The binder, an antibody Fv, covered a largely helical surface of a Wolbachia SWIM-type domain-containing protein, where a tyrosine-rich patch lies between short strands and a group of basic side chains.

Target sequence: MRLYYKDITGLIKEPYRSRGRDYFDKRKVQIISVNESQAKSKVVGSNVYRVTLKHDGPLLSGTCSCPAFVYYGPCKHMAATGFALVALDRKEYRSSARPDEQTLFERFY

Starting binder: VH: EVQLVQSGAEVKKPGSSVKVSCKASGGSGGISYYSWVRQAPGQGLEWMGGIVPTFGITNYAQKFQGRVTITADESTSTAYMELSSLRSEDTAVYYCARVSNSNGKNEQSWGQGTLVTVSS VL: NFMLTQPHSVSESPGKTVTISCTRSSGEDIGDQVYWYQQRPGSAPTTVIYRGTNRPSGVPDRFSGSIDSSSNSASLTISGLKTEDEADYYCQSLDDSIDTGVFGGGTKLTVL

Folding the sequences together gives this model.
């Protein structure tokens, strides 16, 4: 799955996007798995929340296990995961070799 | 439409505990959240806590931390709220509310309320 | 932690329009994370607005919600007031820093 900044802005609006950026900057996102159509993560907040982001056609969508997602839809945890995926694709946090599953589970963004 | 049916009214002595149930019927799929809200006589609504049943994630208002326990049984579509160490100021109507997010449309329902009277 | 401030009461004549405010006390943006509830005497609350501006099925279109970022507030507007609109109205938001709900103090609407 490849994400661009515009996919994040299209899914998560302010102020939740900026709050998600703060979570990413503070290394609160752990990417669990990524494939061509979806990505899964854990995001450390007041609890450990589980995020799924996916492409269903041209648009980004997803879910989060937090109460904010259920009440309001796309949340800061989803935005944080989006920023982590952009960073992962840009190779800011990995070597030239493809990381294994264990390495991905241990890395926080 | 989701309907929420709560357990019946209770009269309790100070220092005891109460456990209120909230059974959902007719719900759609997706992730849901149950919250518990109380209303003392003549007062406004007060949020107590909630649970995301699929993940077992709970959140409690600081005022009730340590006295309230919220659980859910997905097999019976029932949420529970237990309040311990009851005092007279805990006399209130206790409501459950359920929200779900389905296709960007929120479906929210309220239970009928459960009167809990704490008297010496 | 923040508070949601509502007027204690409002009143207006049948057929007129009333607006009930809900102001967030802290500096963070209220956003669109606001629900509005109607509670008639002796009854459980019902949801009349979700996510700031959306009406559930069955809620008349004379009920509308809005957000004003400059005053950090949400508003519930009821046009074409009917006597059956006489109720208590509560706003609610989630404090997403600690994932707890916050209710406004409630507003008693009288239709005279």
């Amino acid at each position: 799955m490849r994400l661009y900044y515009k996919d994040i802005t299209g899914l998560i609006k302010e102020p939740y996007r900026s709050r998600g950026r703060d979570y990413f900057d503070k290394r609160k996102v752990q990417i669990i798995s990524v494939n061509e159509s979806q990505a899964k993560s854990k995001v450390v907040g007041s609890n450990v929340y589980r995020v799924t982001l996916k492409h269903d056609g041209p648009l980004l969508s997803g879910t989060c296990s937090c109460p904010a997602f259920v009440y309001y839809g796309p949340c800061k945890h989803m935005a944080a995961t989006g920023f982590a995926l952009v960073a992962l694709d840009r190779k800011e946090y990995r070597s030239s070799a493809r990381p294994d599953e264990q390495t991905l589970f241990e890395r926080f963004y | 439409e989701v309907q929420l049916v709560q357990s019946g009214a209770e009269v309790k002595k100070p220092g005891s505990s109460v456990k209120v149930s909230c059974k959902a019927s007719g719900g759609s799929g997706g992730i849901s959240y149950y919250s518990w809200v109380r209303q003392a006589p003549g007062q406004g609504l007060e949020w107590m806590g909630g649970i995301v049943p699929t993940f077992g994630i709970t959140n409690y208002a600081q005022k009730f931390q340590g006295r309230v326990t919220i659980t859910a049984d997905e097999s019976t579509s029932t949420a529970y709220m237990e309040l311990s160490s009851l005092r007279s100021e805990d006399t209130a109507v206790y409501y459950c509310a359920r929200v779900s997010n389905s296709n960007g449309k929120n479906e929210q329902s309220w239970g009928q309320g459960t009167l809990v009277t704490v008297s010496s | 932690n923040f508070m949601l401030t509502q007027p204690h009461s409002v009143s207006e004549s049948p057929g007129k329009t009333v607006t009930i405010s809900c102001t967030r006390s802290s500096g963070e943006d209220i956003g669109d994370q606001v629900y509005w509830y109607q509670q008639r005497p002796g009854s459980a609350p019902t949801t009349v607005i979700y996510r700031g501006t959306n009406r559930p099925s069955g809620v008349p279109d004379r009920f509308s919600g809005s957000i004003d970022s400059s005053s950090n507030s949400a508003s519930l507007t009821i046009s074409g007031l009917k006597t059956e609109d006489e109720a208590d109205y509560y706003c609610q938001s989630l404090d997403d820093s600690i994932d707890t709900g916050v209710f406004g103090g409630g507003t008693k609407l009288t239709v005279l």

All structures and effects described here came from prediction, not measurement, and real binding may differ. Numbering is sequential along each chain. Binder residues are marked heavy or light, and unmarked residues belong to the target.

The first design swapped N to I at heavy position 106, in CDR-H3, where asparagine had hydrogen-bonded to the backbone of V70 and Y71. Predicted binding showed a gain over the start, making this the baseline. Isoleucine only grazed those residues, but heavy I31 now met F69 and light L94 met Y71. Better packing nearby may have outweighed the lost bonds.

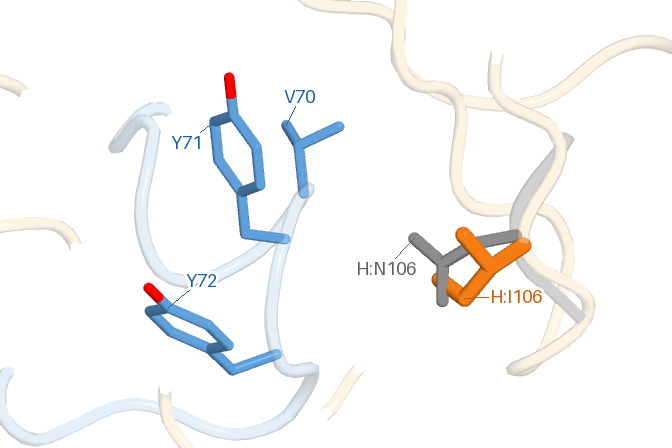
Heavy N to I at position 106 beside V70, Y71 and Y72, with the old side chain gray, the new one orange and target residues blue. These views use one predicted model apiece and draw its polar contacts as dashes; the description keeps to bonds found in a majority of the models.

The next design combined Y to M at heavy position 33, F to H at heavy 55 and S to Y at light 93. The old residues had respectively covered P67, V70 and Y71, rested on S65, and brushed Y72. Against the baseline, it was predicted to be a much poorer binder. Both heavy positions kept their partners, while light Y93 skimmed R19 and Y72. Weaker aromatic packing or crowding may have contributed, but no swap was isolated.

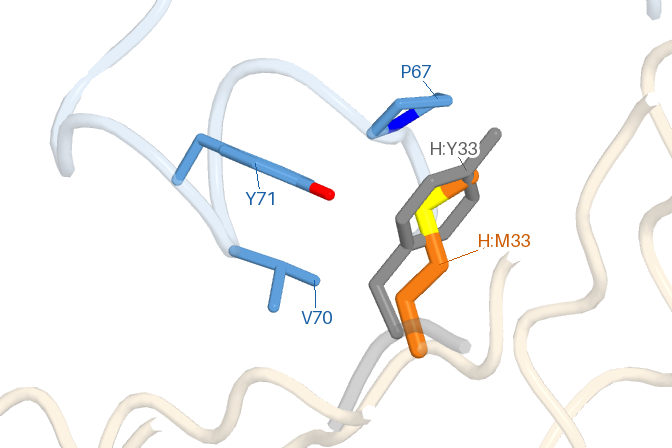
Heavy Y to M at position 33, with P67, V70 and Y71.

Light D99, in CDR-L3, hydrogen-bonded to S46 and Y49 and lay against Y49 and P67. When D to V was made at this position, computed binding went down. Valine kept the packing but neither bond, suggesting that these target hydroxyls preferred a polar neighbor.

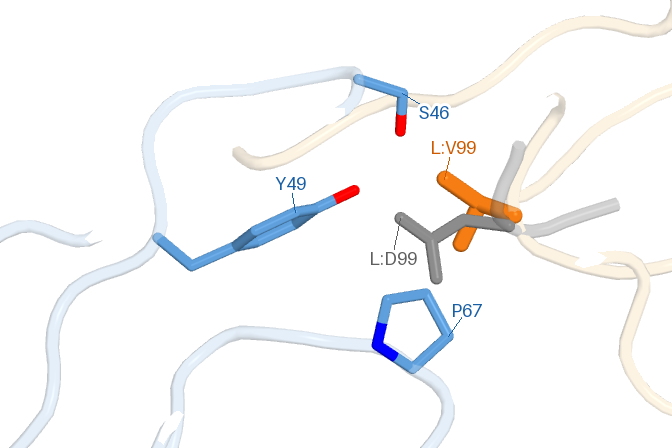
Light D to V at position 99, with S46, Y49 and P67.

D to N at the same light position was combined with F to P at heavy 55, which had touched S65, and D to Y at light 29, which had a backbone hydrogen bond with R19. Following these swaps, the modelled complex showed about the same binding, and the baseline stayed. Light N99 made only faint contact and light Y29 no steady contact, whereas heavy P55 met R50 and S65 and heavy V52 reached S65 and P67. The added packing may have offset the lost bonds.

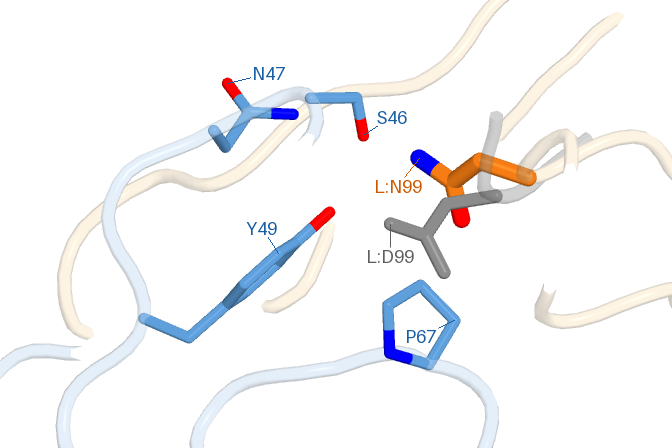
Light D to N at position 99, with S46, N47, Y49 and P67.

Three heavy swaps followed together: S to T at position 35, T to S at 54 and E to T at 107. Only the first site had touched the target, marginally, at Y71. The predicted result was a gain in binding, and all three were carried forward. None made a new contact, although heavy I106 settled against Y72. The effect was possibly indirect and could not be assigned to one swap.

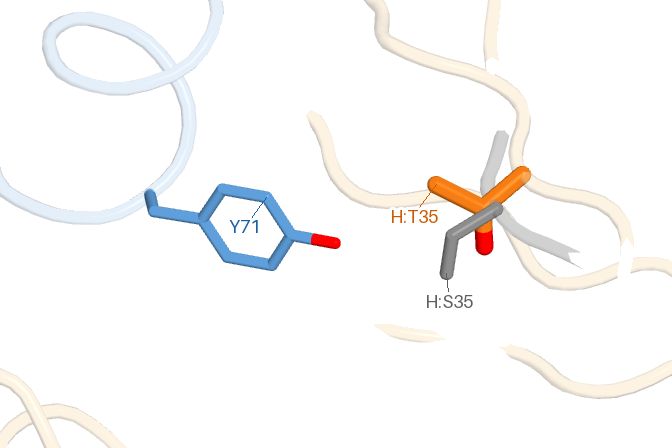
Heavy S to T at position 35, with Y71.

Another design paired N to W at heavy position 59 with N to D at heavy 101. The former asparagine had hydrogen-bonded to Y49; the latter had bonded to the F69 backbone and contacted F69 and V70. The pair was predicted to leave a far poorer binder. Tryptophan kept the Y49 bond and spread over Y49, C66 and P67, but aspartate scarcely reached F69. Aspartate cannot donate a hydrogen bond to a backbone carbonyl, which may explain part of the loss.

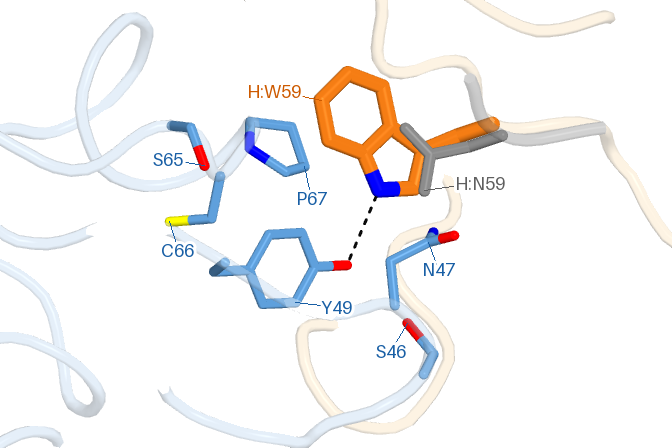
Heavy N to W at position 59, with Y49, C66 and P67.

Heavy I106 and light R51 both rested on Y72, while light D96 formed salt bridges with R19 and K76. With I to V at heavy position 106, R to K at light 51 and D to N at light 96, expected binding fell. Lysine stayed on Y72, valine lost it, and asparagine retained only a backbone bond with K76. Removing an acid from this basic patch was a plausible cost.

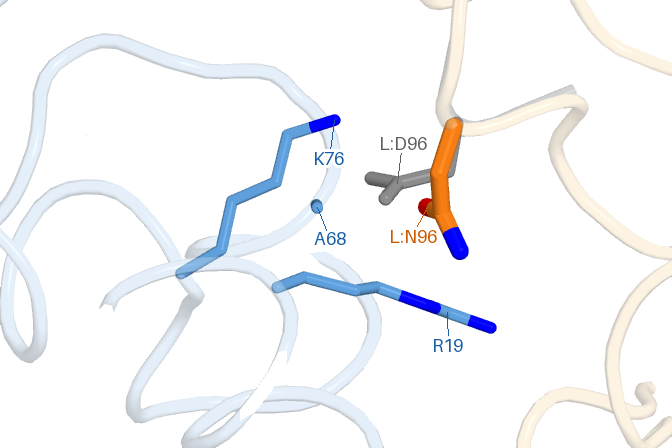
Light D to N at position 96, with R19, A68 and K76.

I to L at heavy position 57, which lay on N47 and Y49, was joined by I to L at heavy 106 and R to M at light 51, both beside Y72. The resulting complex showed greatly impaired predicted binding. Heavy L57 and light M51 kept their partners, heavy L106 shifted to Y71, and heavy T58 lost a backbone bond with N47. Side-chain shape or the lost charge may have mattered.

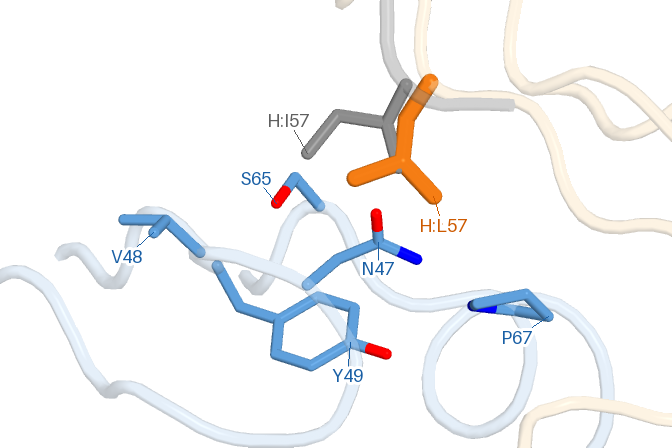
Heavy I to L at position 57, with N47 and Y49.

The next design carried Y to F at heavy position 33 (over P67, V70 and Y71), I to W at heavy 57 (on N47 and Y49) and R to K at light 51 (on Y72). Computed binding showed a large loss relative to the baseline. All those contacts persisted, and lysine added a bond to the Y72 backbone, so the contacts did not explain the result.

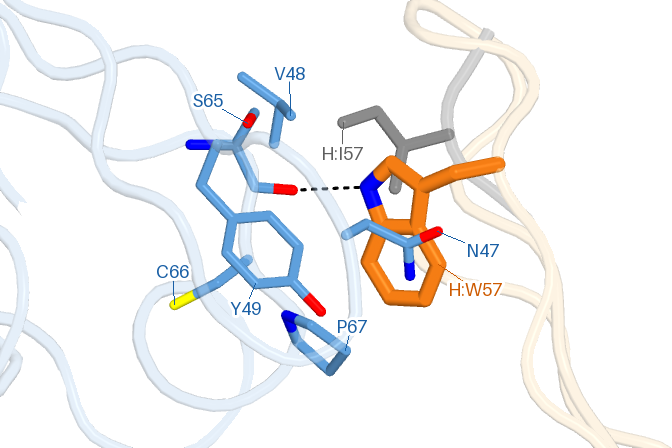
Heavy I to W at position 57, with N47 and Y49.

T to S at heavy position 35, at the edge of Y71, was paired with G to A at light 31, which had no stable contact. This was predicted to give a better binder and became the baseline. The restored serine still only brushed Y71, while alanine packed against P15 and neighboring light D32 against Y16. The added methyl may have filled a small gap, although neither swap was tested alone.

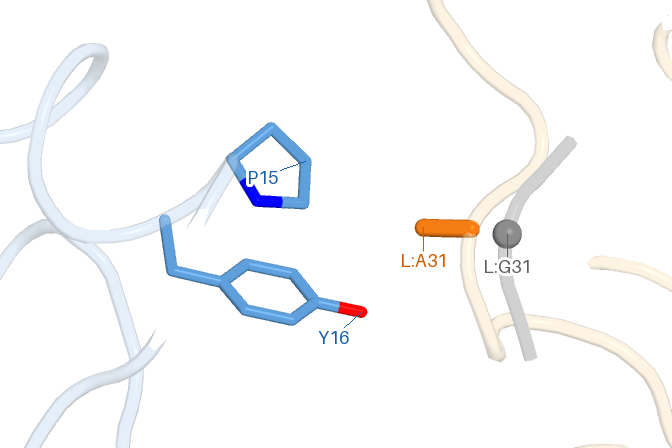
Light G to A at position 31, with P15 and Y16.

Heavy I57 still lay on N47 and Y49, and light R51 on Y72. With I to F at heavy position 57 and R to W at light 51, modelled binding dropped sharply. Phenylalanine added P67 and tryptophan bonded to the Y71 backbone, but heavy I106 lost Y72 and light L94 lost Y71. The rings may have disturbed packing around these tyrosines.

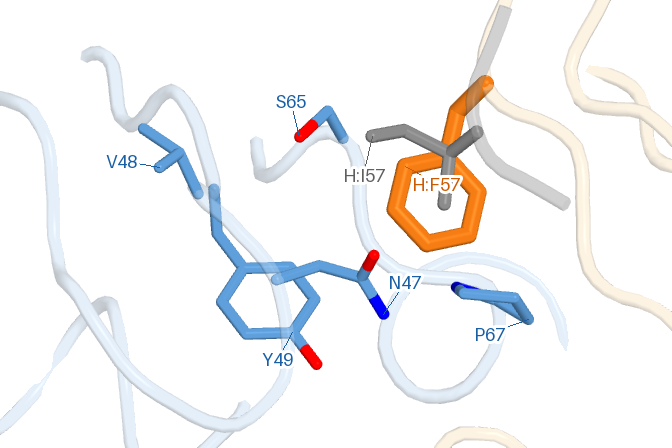
Heavy I to F at position 57, with N47, Y49 and P67.

N to L at heavy position 101 was combined with E to D at light 28 and A to G at light 31. The old residues had engaged F69 and V70, R19, and P15, respectively. Following these swaps, the complex showed much weaker predicted binding. Leucine touched F69 without the backbone bond, aspartate kept the R19 salt bridge without the packing, and glycine hardly reached P15. Several losses probably accumulated.

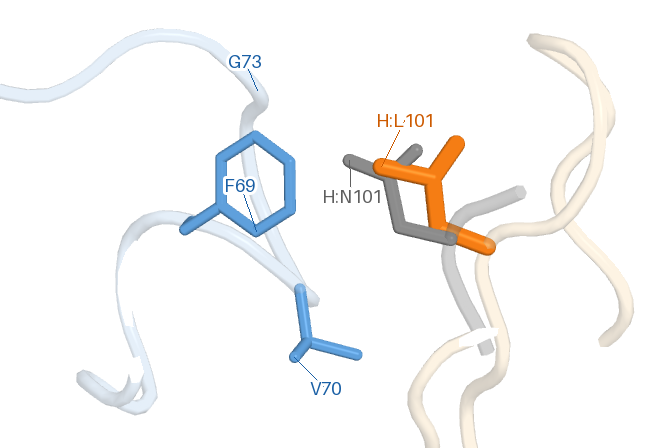
Heavy N to L at position 101, with F69, V70 and G73.

N to K at heavy position 101 changed only the residue bonded to the F69 backbone. The computed result was a loss of binding relative to the baseline. Lysine lay along F69, V70 and G73 without that bond, suggesting that broader contact could not replace it.

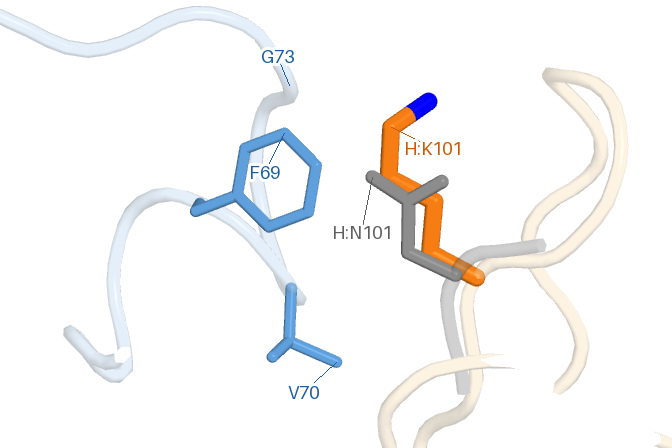
Heavy N to K at position 101, with F69, V70 and G73.

S to R at light position 93 replaced a residue that just grazed Y72, and was predicted to leave a poorer binder. Arginine placed a positive charge near R19, which lost its packing with light E28 and its bond with light D29. Repulsion was a likely cause, and bulk may also have counted, as with the earlier tyrosine.

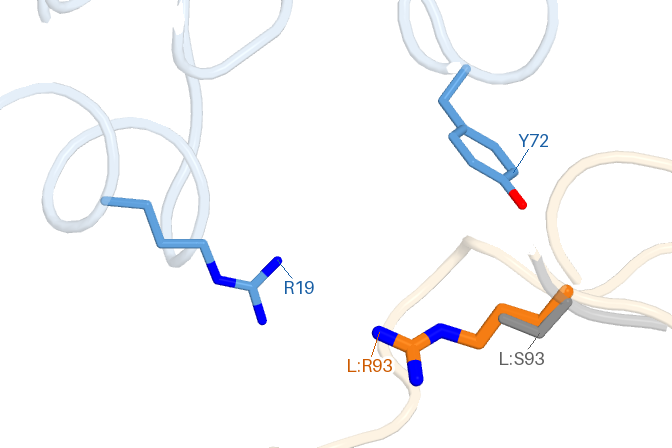
Light S to R at position 93, with R19 and Y72.

Light D32 formed a salt bridge with K13, both it and light Q33 hydrogen-bonded to Y16, and light S97 skimmed S46 and K76. With D to T at light position 32, Q to M at 33 and S to Q at 97, expected binding went down. Methionine kept the packing against Y16 and Y72, but threonine and glutamine made little contact. Losing the salt bridge and the Y16 bonds probably contributed.

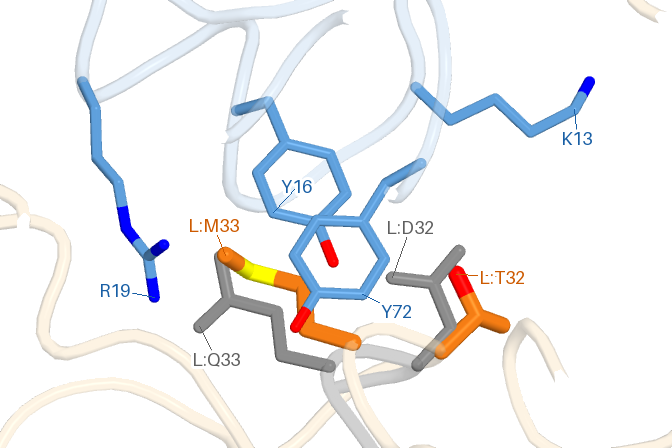
Light Q to M at position 33 and D to T at position 32, with K13, Y16, R19 and Y72.

N to P at heavy position 101 again replaced the amide that engaged F69 and V70. Following the swap, the modelled complex showed impaired binding. Proline, which has no hydrogen-bond donor, only brushed V70, again pointing to the F69 bond.

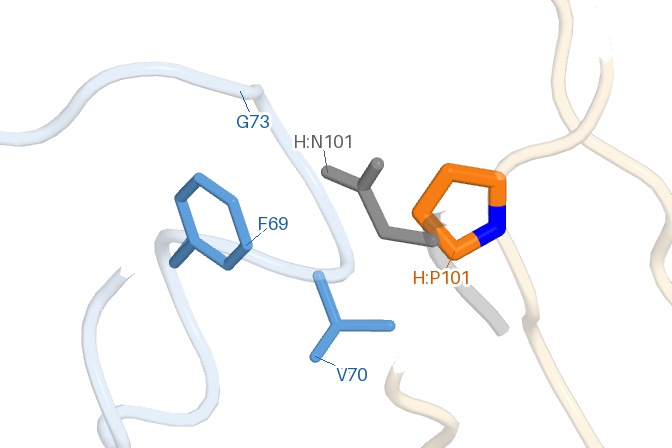
Heavy N to P at position 101, with F69, V70 and G73.

The best design overall carried N to I at heavy position 106, T to S at heavy 54, E to T at heavy 107 and G to A at light 31. It was predicted to bind far better than the start, with a confidently modelled interface.

Final binder: VH: EVQLVQSGAEVKKPGSSVKVSCKASGGSGGISYYSWVRQAPGQGLEWMGGIVPSFGITNYAQKFQGRVTITADESTSTAYMELSSLRSEDTAVYYCARVSNSNGKITQSWGQGTLVTVSS VL: NFMLTQPHSVSESPGKTVTISCTRSSGEDIADQVYWYQQRPGSAPTTVIYRGTNRPSGVPDRFSGSIDSSSNSASLTISGLKTEDEADYYCQSLDDSIDTGVFGGGTKLTVL

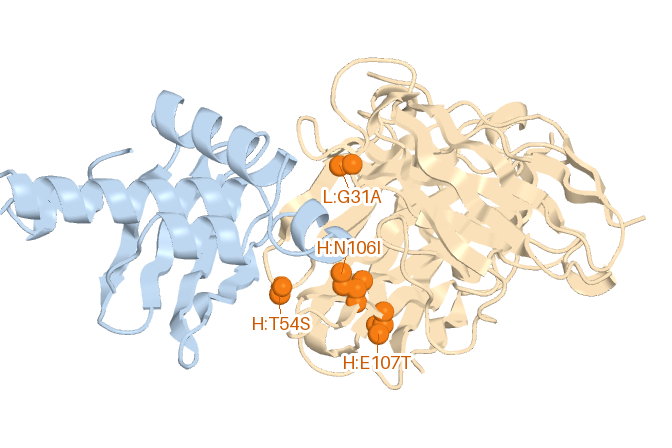
The final complex, with the target pale blue, the binder pale orange and side chains that differ from the start as orange spheres.

The predictions favored hydrophobic and aromatic cover of P67 to Y72 by heavy I31, Y33, V99 and I106 and light Y35 and L94, with asparagine at heavy 101 bonding to the F69 backbone. Around this core, they favored acids at light 28, 32 and 96 facing K13, R19 and K76, a polar residue at light 99 near Y49, and probably alanine at light 31 against P15. They disfavored replacing heavy N101, placing a large or positive side chain at light 93, and removing those acids. Heavy I57 and light R51 also appeared best retained, although both were changed only alongside other swaps.